# Designing a nanobody against RelE

The nanobody covers a patch of the bacterial mRNA interferase RelE where a strand near the N-terminus lies between a second strand and a helical surface. The patch offers backbone hydrogen-bonding groups, hydrophobic side chains and acidic residues.

Target sequence: MSYELAFYPSAQREWDKLDNSIKQQFKNVLARRLENPRVPSAALHNMPDCYKIKLRRAGYRLVYHVDDNVIVVSVISVGKRERNAVYDTAQNRLHNDE

Starting nanobody: QVQLVESGGGLVQAGDSLRLSCAASGRGFNINVMGWFRQAPGKERERVASIRLLDDKTDYADSVKGRFTISRDNAKRTLYLQMNTLKPEDTAVYYCAARRLRRWLYWGQGTQVTVSS

The two are predicted to dock like this:
Amino acid sequence: MSYELAFYPSAQREWDKLDNSIKQQFKNVLARRLENPRVPSAALHNMPDCYKIKLRRAGYRLVYHVDDNVIVVSVISVGKRERNAVYDTAQNRLHNDE
Amino acid sequence: QVQLVESGGGLVQAGDSLRLSCAASGRGFNINVMGWFRQAPGKERERVASIRLLDDKTDYADSVKGRFTISRDNAKRTLYLQMNTLKPEDTAVYYCAARRLRRWLYWGQGTQVTVSS
Repeated sequence: MSYELAFYPSAQREWDKLDNSIKQQFKNVLARRLENPRVPSAALHNMPDCYKIKLRRAGYRLVYHVDDNVIVVSVISVGKRERNAVYDTAQNRLHNDE
Repeated sequence: QVQLVESGGGLVQAGDSLRLSCAASGRGFNINVMGWFRQAPGKERERVASIRLLDDKTDYADSVKGRFTISRDNAKRTLYLQMNTLKPEDTAVYYCAARRLRRWLYWGQGTQVTVSS
């Protein structure tokens, strides 16, 4: 069963700023993750149900959350790899309702 | 809010082709799949075809595989259904729909397709 992809509003804005080549690289990986989104090697230690995608050569990272109840993968943040900025941003956005 | 308007329906003979169009307007957030549904008189509404907007992955009901093709033009914000080799059992009102977070939330008013034998 394929998961459906969603974006946090702020993540959508970050995504819209990406070059098309970067978007395409992420789209290729996301298409595979939507079929099996819980990838142990990609799990984020301090963020339950959250996983990363790294574009190693491009230096970009994307963080997503998996909700098995509604079968949705939600992109929380995306950006260049800089001093954990993408991961810190994702963590803050998950706790935004608190 | 997303508004969907179908066009291209009509009366055709069995074996003919027809192309339906669906113009999308308004603002949609997290619209991830679009599709075509149909409802024949006395029957339940059924999904005919869908397309995932991430990568254009398509899915078809078994009854239309090989005859119908869903496609889209992102620049025109238009969804298409090419219907080839039409049969009388394809007679129905056809609806364009958009899906947000696994729910088909936005629907057009429908366009009638009638296939005479």

All structures and binding effects here are computed with a model, not measured. Numbering runs sequentially along each chain, without an antibody numbering scheme. Substitutions are always in the binder, and each design is built from and compared with the current lead, initially the starting nanobody.

At the outset, the binder's CDR1 loop lies along target Leu5, Ala6 and Phe7 and reaches Pro9 and Gln12. CDR2 meets the helix bearing Lys27, Leu30 and Ala31 and forms salt bridges with Glu35. CDR3 covers Ser2, Glu4, Ile71 and Val72.

## 1. What do Leu53 to Trp, Leu54 to Val and Arg100 to Glu do?

Prediction: The modelled interface improves, and this design becomes the current lead. In CDR2, Leu53 had no steady contact, whereas Trp53 packs against target Leu5, Phe7, Trp15 and Lys27. Val54 keeps the leucine's helix contacts, and Glu100 in CDR3 only grazes target Glu4. Binder Asp55 gains contact with target Ala31, while CDR1 loses some packing. The large indole plausibly helps by covering a hydrophobic patch, though no substitution is tested alone.

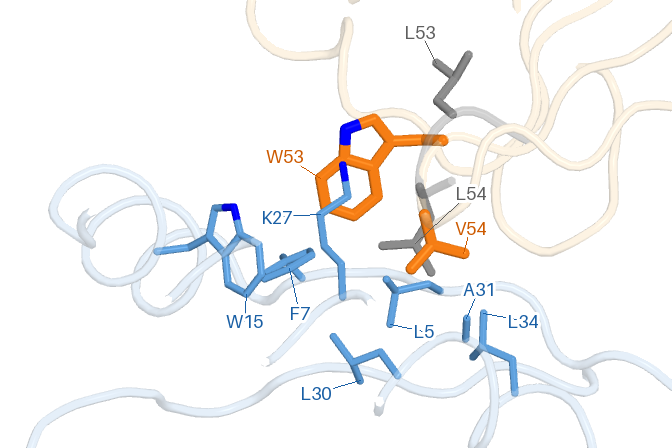
Leu53 to Trp and Leu54 to Val near target Leu5, Phe7, Trp15 and Lys27, with old side chains gray, new ones orange and target residues blue. Throughout, dashed lines are the polar contacts of just the one model drawn; a bond that most other predictions lack is treated as absent in the text.

## 2. How does Arg102 to Lys fare?

Prediction: This design is predicted to bind worse and is set aside. Like the arginine, this CDR3 lysine hydrogen-bonds to the backbone of target Ser2, makes a backbone hydrogen bond to Glu4, and packs against Glu4 and Ile71. Binder Leu101 even gains a hydrogen bond, so the contacts do not explain the decline.

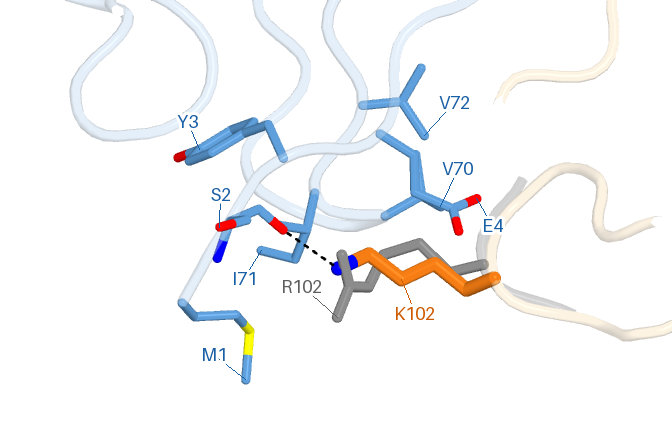
Arg102 to Lys beside target Ser2, Glu4 and Ile71.

## 3. What follows from Gly28 to Lys, Asn30 to Met and Arg102 to His?

Prediction: Predicted affinity increases, and all three substitutions are carried forward. CDR1 position 28 makes no steady contact either way. Asn30 only brushed target Gln12 and Asp16, while the hydrophobic Met30 packs against Phe7. His102 retains the contacts with target Glu4 and Ile71 but trades the Ser2 hydrogen bond for bonds to the backbone of Val70 and Ile71. Either Met30 or His102 could account for the gain.

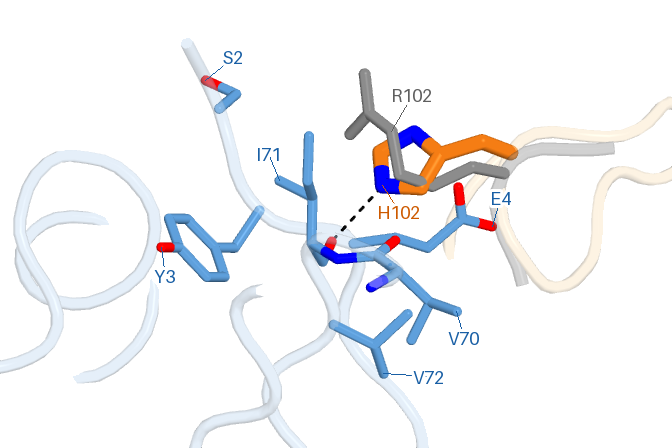
Arg102 to His with target Ser2, Glu4, Val70 and Ile71.

## 4. What is the effect of Arg52 to Leu, Val54 to Ala and Arg99 to Val?

Prediction: The predicted effect is strongly negative, and the lead stands. In the lead, Arg52 and Arg99 form salt bridges with target Glu35 and Glu4, and Val54 packs against Leu5 and the helix. The variant cannot be placed reliably on RelE. Removing both charge pairs while shrinking a hydrophobic contact is a likely cause.

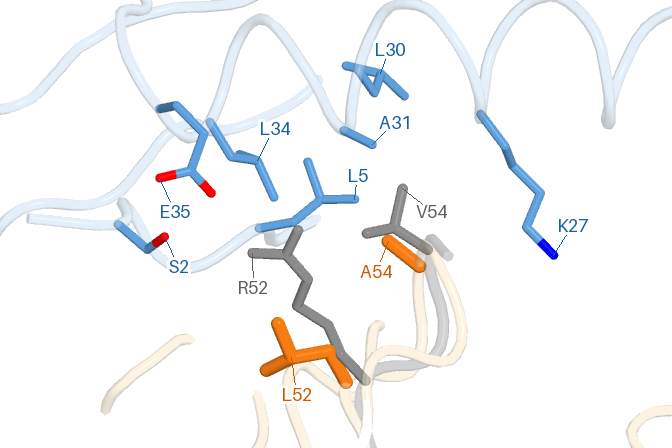
Val54 to Ala and Arg52 to Leu, overlaid on the lead's pose near target Leu30, Ala31 and Glu35.

## 5. What happens with Trp53 to Arg, Leu101 to Tyr and His102 to Tyr?

Prediction: The modelled interface deteriorates sharply, so none is kept. No dependable binding geometry emerges. Arginine puts a charge where Trp53 covered hydrophobic residues, close to the positive target Lys27. The tyrosines add bulk where Leu101 lightly touched target Val72 and His102 bonded to the backbone. Any of these might be responsible.

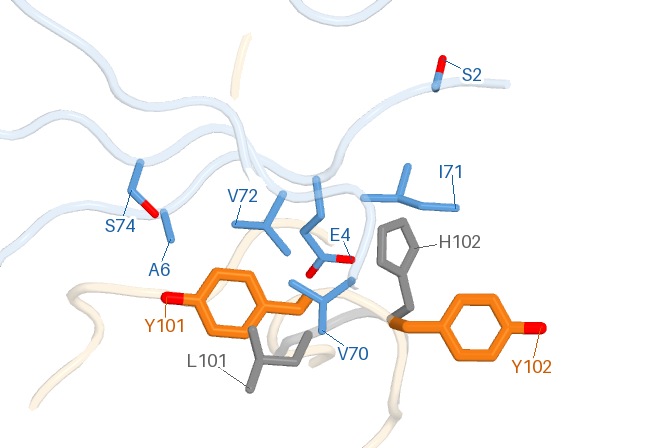
His102 to Tyr and Leu101 to Tyr, overlaid on the lead's pose near target Glu4, Ile71 and Val72.

## 6. How does the binder respond to Val54 to Trp?

Prediction: It is predicted to bind far worse, and valine stays. Val54 sits against target Leu5, Lys27, Leu30 and Ala31, and with tryptophan the binder's position becomes uncertain. Both leucine and valine fit here, so the indole is probably too large for the space against the helix.

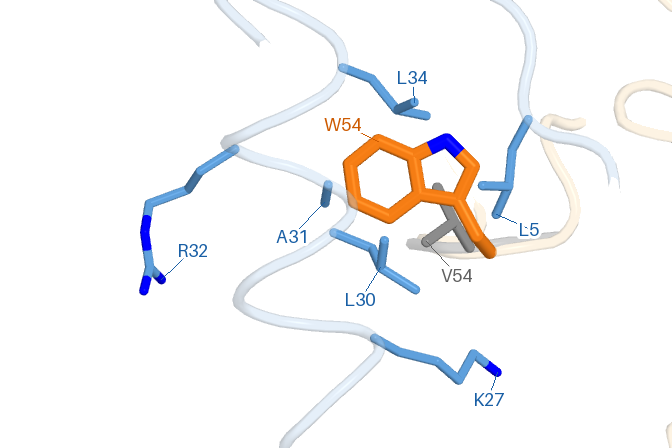
Val54 to Trp, overlaid on the lead's pose beside target Leu5, Lys27, Leu30 and Ala31.

## 7. What comes of Arg99 to Gly, Leu101 to Gly and His102 to Asp?

Prediction: Predicted affinity decreases steeply, leaving the lead unchanged. The model settles on no trustworthy complex. Arg99's salt bridge to target Glu4 is no longer possible, and aspartate brings a negative charge to where His102 packed against that same glutamate. Two glycines may also loosen CDR3.

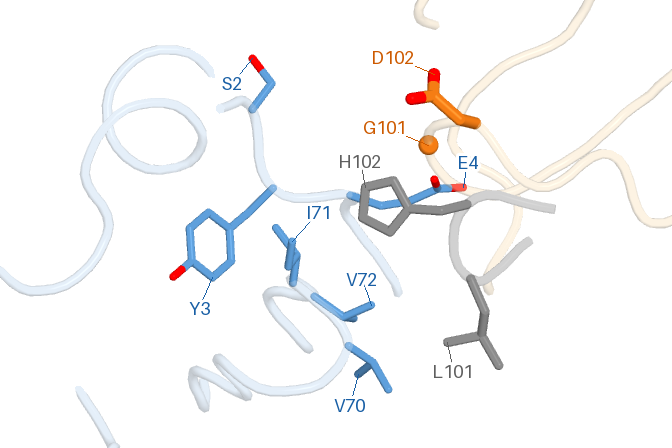
His102 to Asp and Leu101 to Gly, overlaid on the lead's pose near target Glu4, Val70 and Ile71.

## 8. What about Asn32 to Gly, Arg52 to Trp and Asp55 to Gly?

Prediction: The predicted effect is heavily negative, and the design is dropped. In the lead, Asn32 packs against target Leu5, Arg52 pairs with Glu35, and Asp55 rests on Ala31. The variant has no reliable placement. Tryptophan cannot supply the charge pair, and the glycines may make CDR1 and CDR2 more flexible.

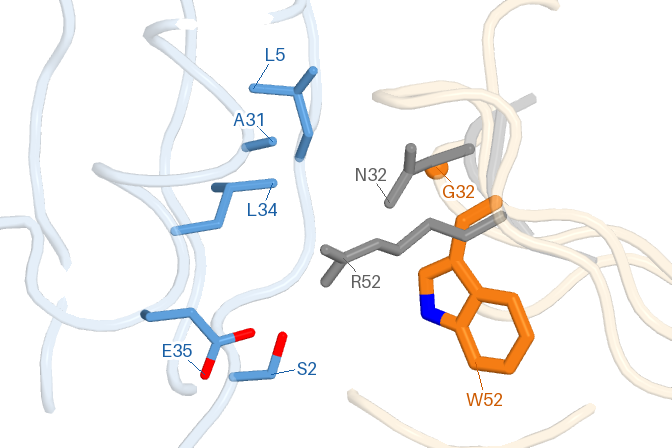
Asn32 to Gly and Arg52 to Trp near target Leu5, Leu34 and Glu35.

## 9. Where do Met30 to Val, Arg52 to Ser and Leu101 to Phe take the design?

Prediction: The modelled interface deteriorates greatly, so the lead remains. How this variant would sit is unresolved. Valine has less reach than Met30 toward target Phe7, serine cannot form a salt bridge with Glu35, and phenylalanine enlarges a lightly engaged position. Each Arg52 replacement accompanies a large predicted loss, but always with other substitutions.

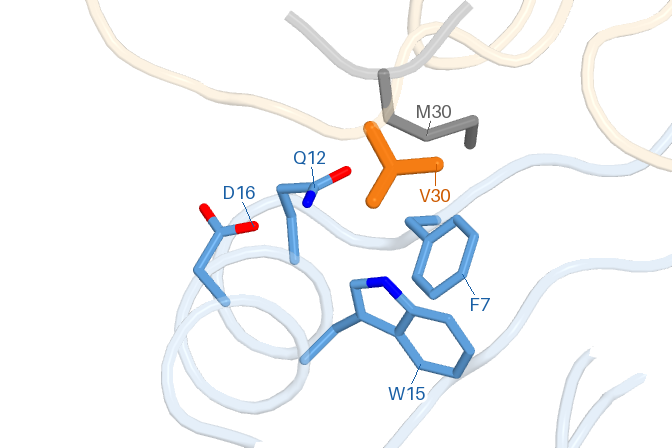
Met30 to Val near target Phe7, Gln12 and Trp15.

## 10. What results from Met30 to Asp, Asn32 to Met and Trp53 to Gly?

Prediction: The design is predicted to bind worse and is not retained. The binder shifts, and Asp30 hydrogen-bonds to target Trp15 and Lys27 instead of packing against Phe7. Met32 lacks the asparagine's contact with target Leu5, and Gly53 only skims Lys27. Binder Ile31 takes up packing on target Leu5 and Phe7, and binder Arg27 pairs with target Asp16. These gains apparently cannot replace the lost hydrophobic coverage.

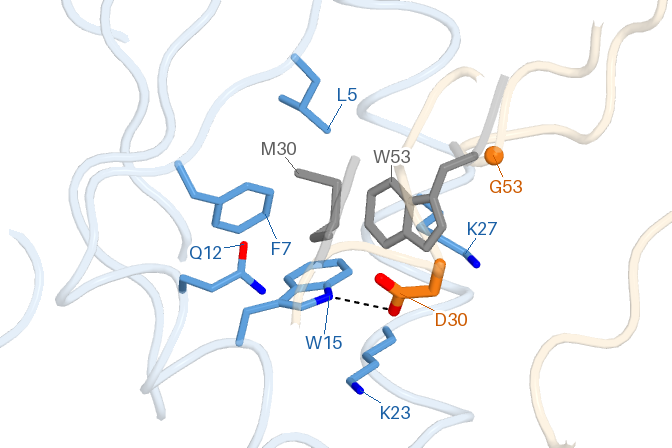
Trp53 to Gly and Met30 to Asp with target Leu5, Phe7, Trp15 and Lys27.

## 11. What does Asn32 to Ala do?

Prediction: The predicted effect is positive, and this design becomes the current lead. Asn32 packed against target Leu5, whereas Ala32 packs against Glu4. Elsewhere, binder Phe29 and Met30 gain packing on target Gln12 and Ala6, and binder Arg52 hydrogen-bonds to target Ser2. A compact methyl group may let the surrounding loops settle closer.

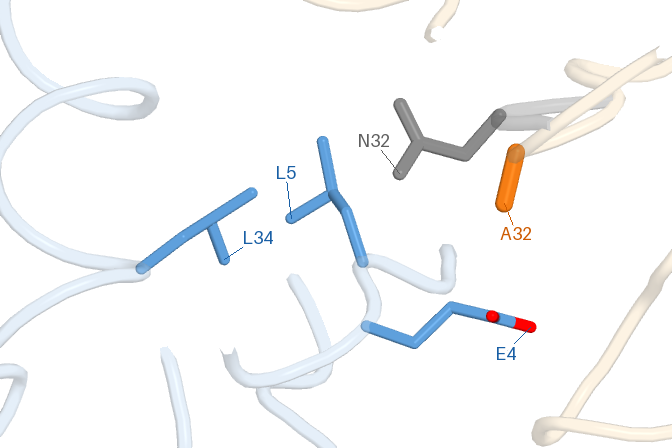
Asn32 to Ala beside target Glu4, Leu5 and Leu34.

## 12. How do Val33 to Leu, Asp55 to Arg and Glu100 to Asp fare?

Prediction: Predicted affinity decreases markedly, and the lead is kept. Val33 and Glu100 had only marginal contact with target Glu4, while Asp55 packed against Ala31. The variant yields no credible pose. Reversing the charge and adding bulk at position 55 is the most drastic change, but the conservative substitutions could also disturb the loops.

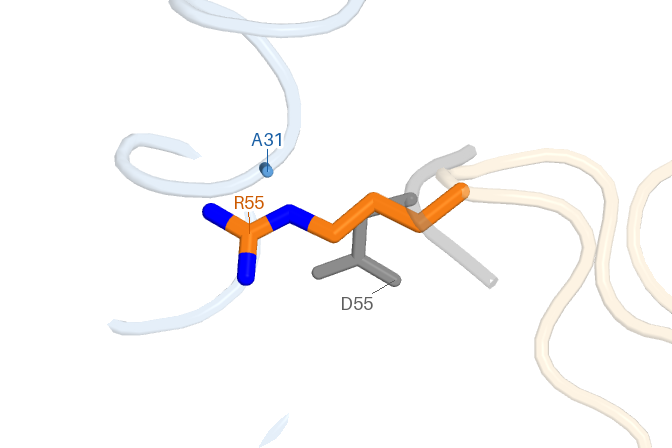
Asp55 to Arg next to target Ala31.

## 13. What is the effect of Arg99 to Gly, Leu101 to Ile and His102 to Arg?

Prediction: The modelled interface deteriorates severely, and nothing carries forward. The binder's orientation is left in doubt. Glycine removes the salt bridge to target Glu4. In the lead, Leu101 now makes a backbone hydrogen bond to target Glu4 and packs against Val72, which isoleucine's different branching might disturb. Arg102 worked in earlier leads, so it is the less likely sole cause.

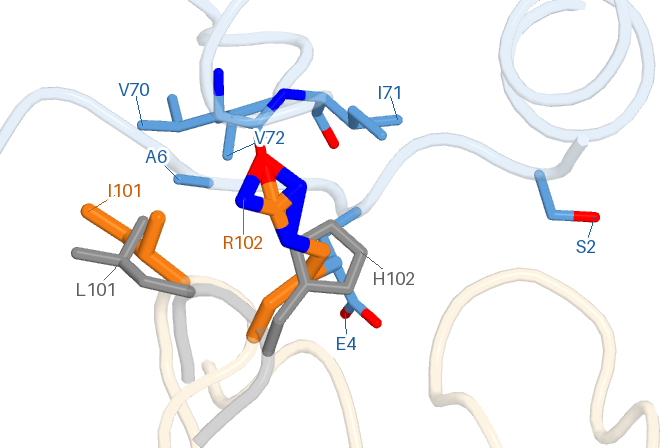
His102 to Arg and Leu101 to Ile near target Glu4, Ile71 and Val72.

## 14. What happens with Val54 to Leu, Leu101 to Ala and His102 to Pro?

Prediction: This design is predicted to bind much worse, so the lead holds. Leu54 keeps the helix contacts, exchanging target Leu5 for Leu34. Ala101 packs against target Glu4 but loses Val72 and the backbone hydrogen bond. Pro102 makes none of the histidine's contacts, and CDR1 also loses packing. Proline has no backbone NH to donate, so disrupted CDR3 hydrogen bonding is a plausible explanation.

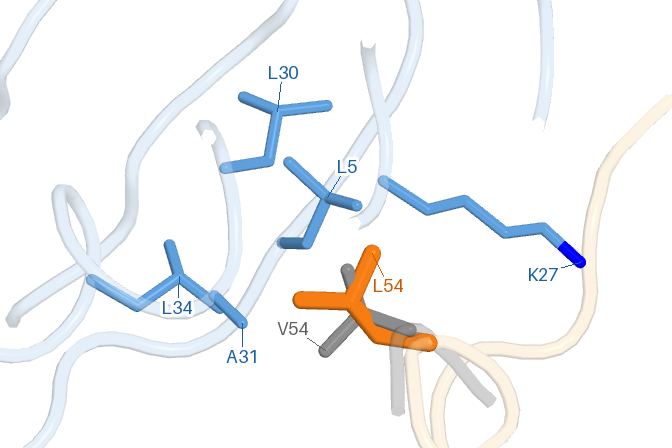
Val54 to Leu against target Leu5, Lys27, Leu30, Ala31 and Leu34.

## 15. How does the binder respond to Asp55 to Ser?

Prediction: Predicted affinity decreases sharply, and aspartate stays. With serine, the model cannot position the binder with confidence. Asp55 merely packs against target Ala31, which does not explain so large an effect. Its carboxylate may help shape CDR2, an inference consistent with the poor predictions for the glycine and arginine designs.

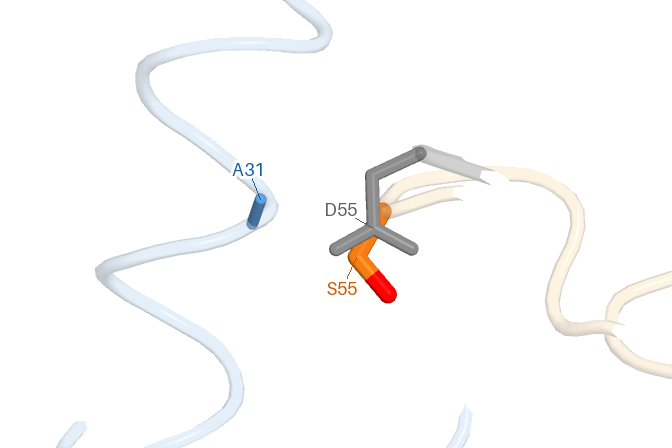
Asp55 to Ser next to target Ala31.

## 16. What follows from Arg99 to Ile, Glu100 to Asn and His102 to Arg?

Prediction: The predicted effect is strongly negative, and the design is discarded. No well-defined complex is obtained. Isoleucine cannot pair with target Glu4 as Arg99 did, Asn100 alters a residue with little contact, and Arg102 replaces the histidine bonded to target Val70 and Ile71. The missing salt bridge is a reasonable suspect, though it is never removed alone.

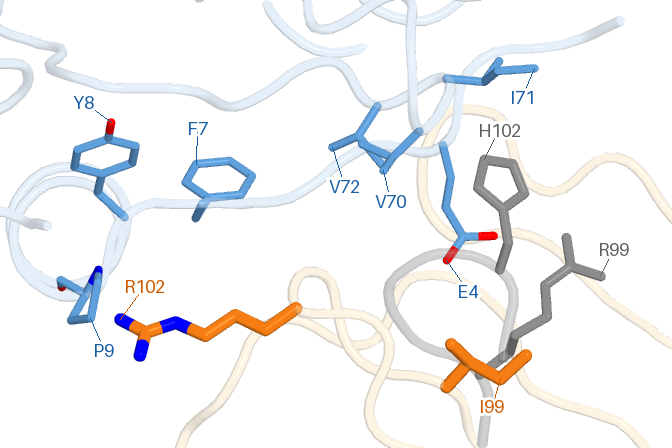
His102 to Arg and Arg99 to Ile, overlaid on the lead's pose near target Glu4, Val70 and Ile71.

## 17. What comes of Arg99 to Gly, Leu101 to Met and His102 to Tyr?

Prediction: The modelled interface deteriorates substantially, and the lead is unchanged. This variant also lacks a reliable pose. Methionine preserves the hydrophobic character that Leu101 presented to target Val72, but glycine offers Glu4 no charge partner, and tyrosine may be unable to reproduce His102's hydrogen bonds.

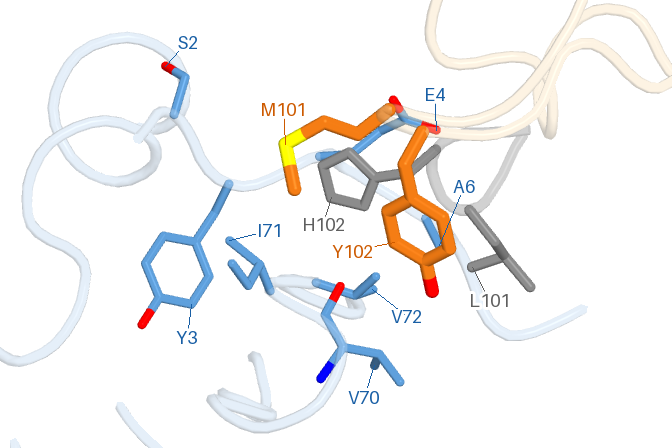
His102 to Tyr and Leu101 to Met, overlaid on the lead's pose near target Glu4, Ile71 and Val72.

## What does this target want from a binder?

The best design is number 11, which includes the substitutions from designs 1 and 3. It is predicted to bind far better than the starting nanobody, with a confidently modelled interface.

Final sequence: QVQLVESGGGLVQAGDSLRLSCAASGRKFMIAVMGWFRQAPGKERERVASIRWVDDKTDYADSVKGRFTISRDNAKRTLYLQMNTLKPEDTAVYYCAARELHRWLYWGQGTQVTVSS

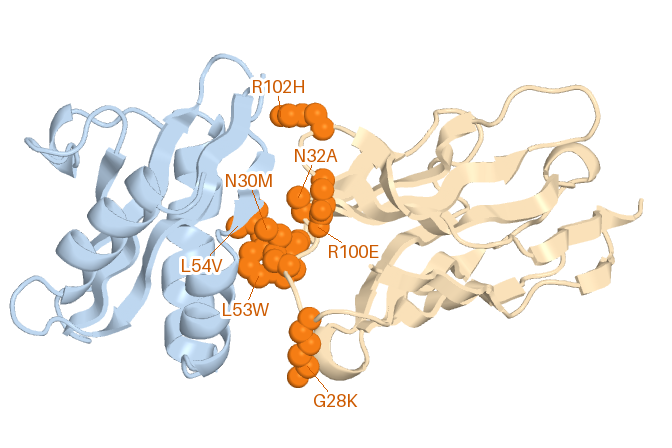
The final complex, with RelE pale blue, the nanobody pale orange and side chains that differ from the start as orange spheres.

The predictions favor a hydrophobic center: binder Trp53 over target Leu5, Phe7 and Trp15, binder Met30 along the N-terminal strand, and a modest aliphatic residue such as Val54 against the helix. On either side, they favor Arg52 and Arg99 paired with target Glu35 and Glu4. In CDR3, they favor Leu101 and His102, which combine packing on target Val72 and Ile71 with backbone hydrogen bonds. These preferences come from grouped substitutions, so individual contributions remain uncertain.

Single substitutions give firmer guidance, favoring alanine over asparagine at binder position 32 and disfavoring tryptophan at 54, serine in place of Asp55, and lysine in place of arginine at 102. More tentatively, the predictions argue against removing either salt bridge, replacing Trp53 with arginine or glycine, or putting proline, aspartate or tyrosine at 102.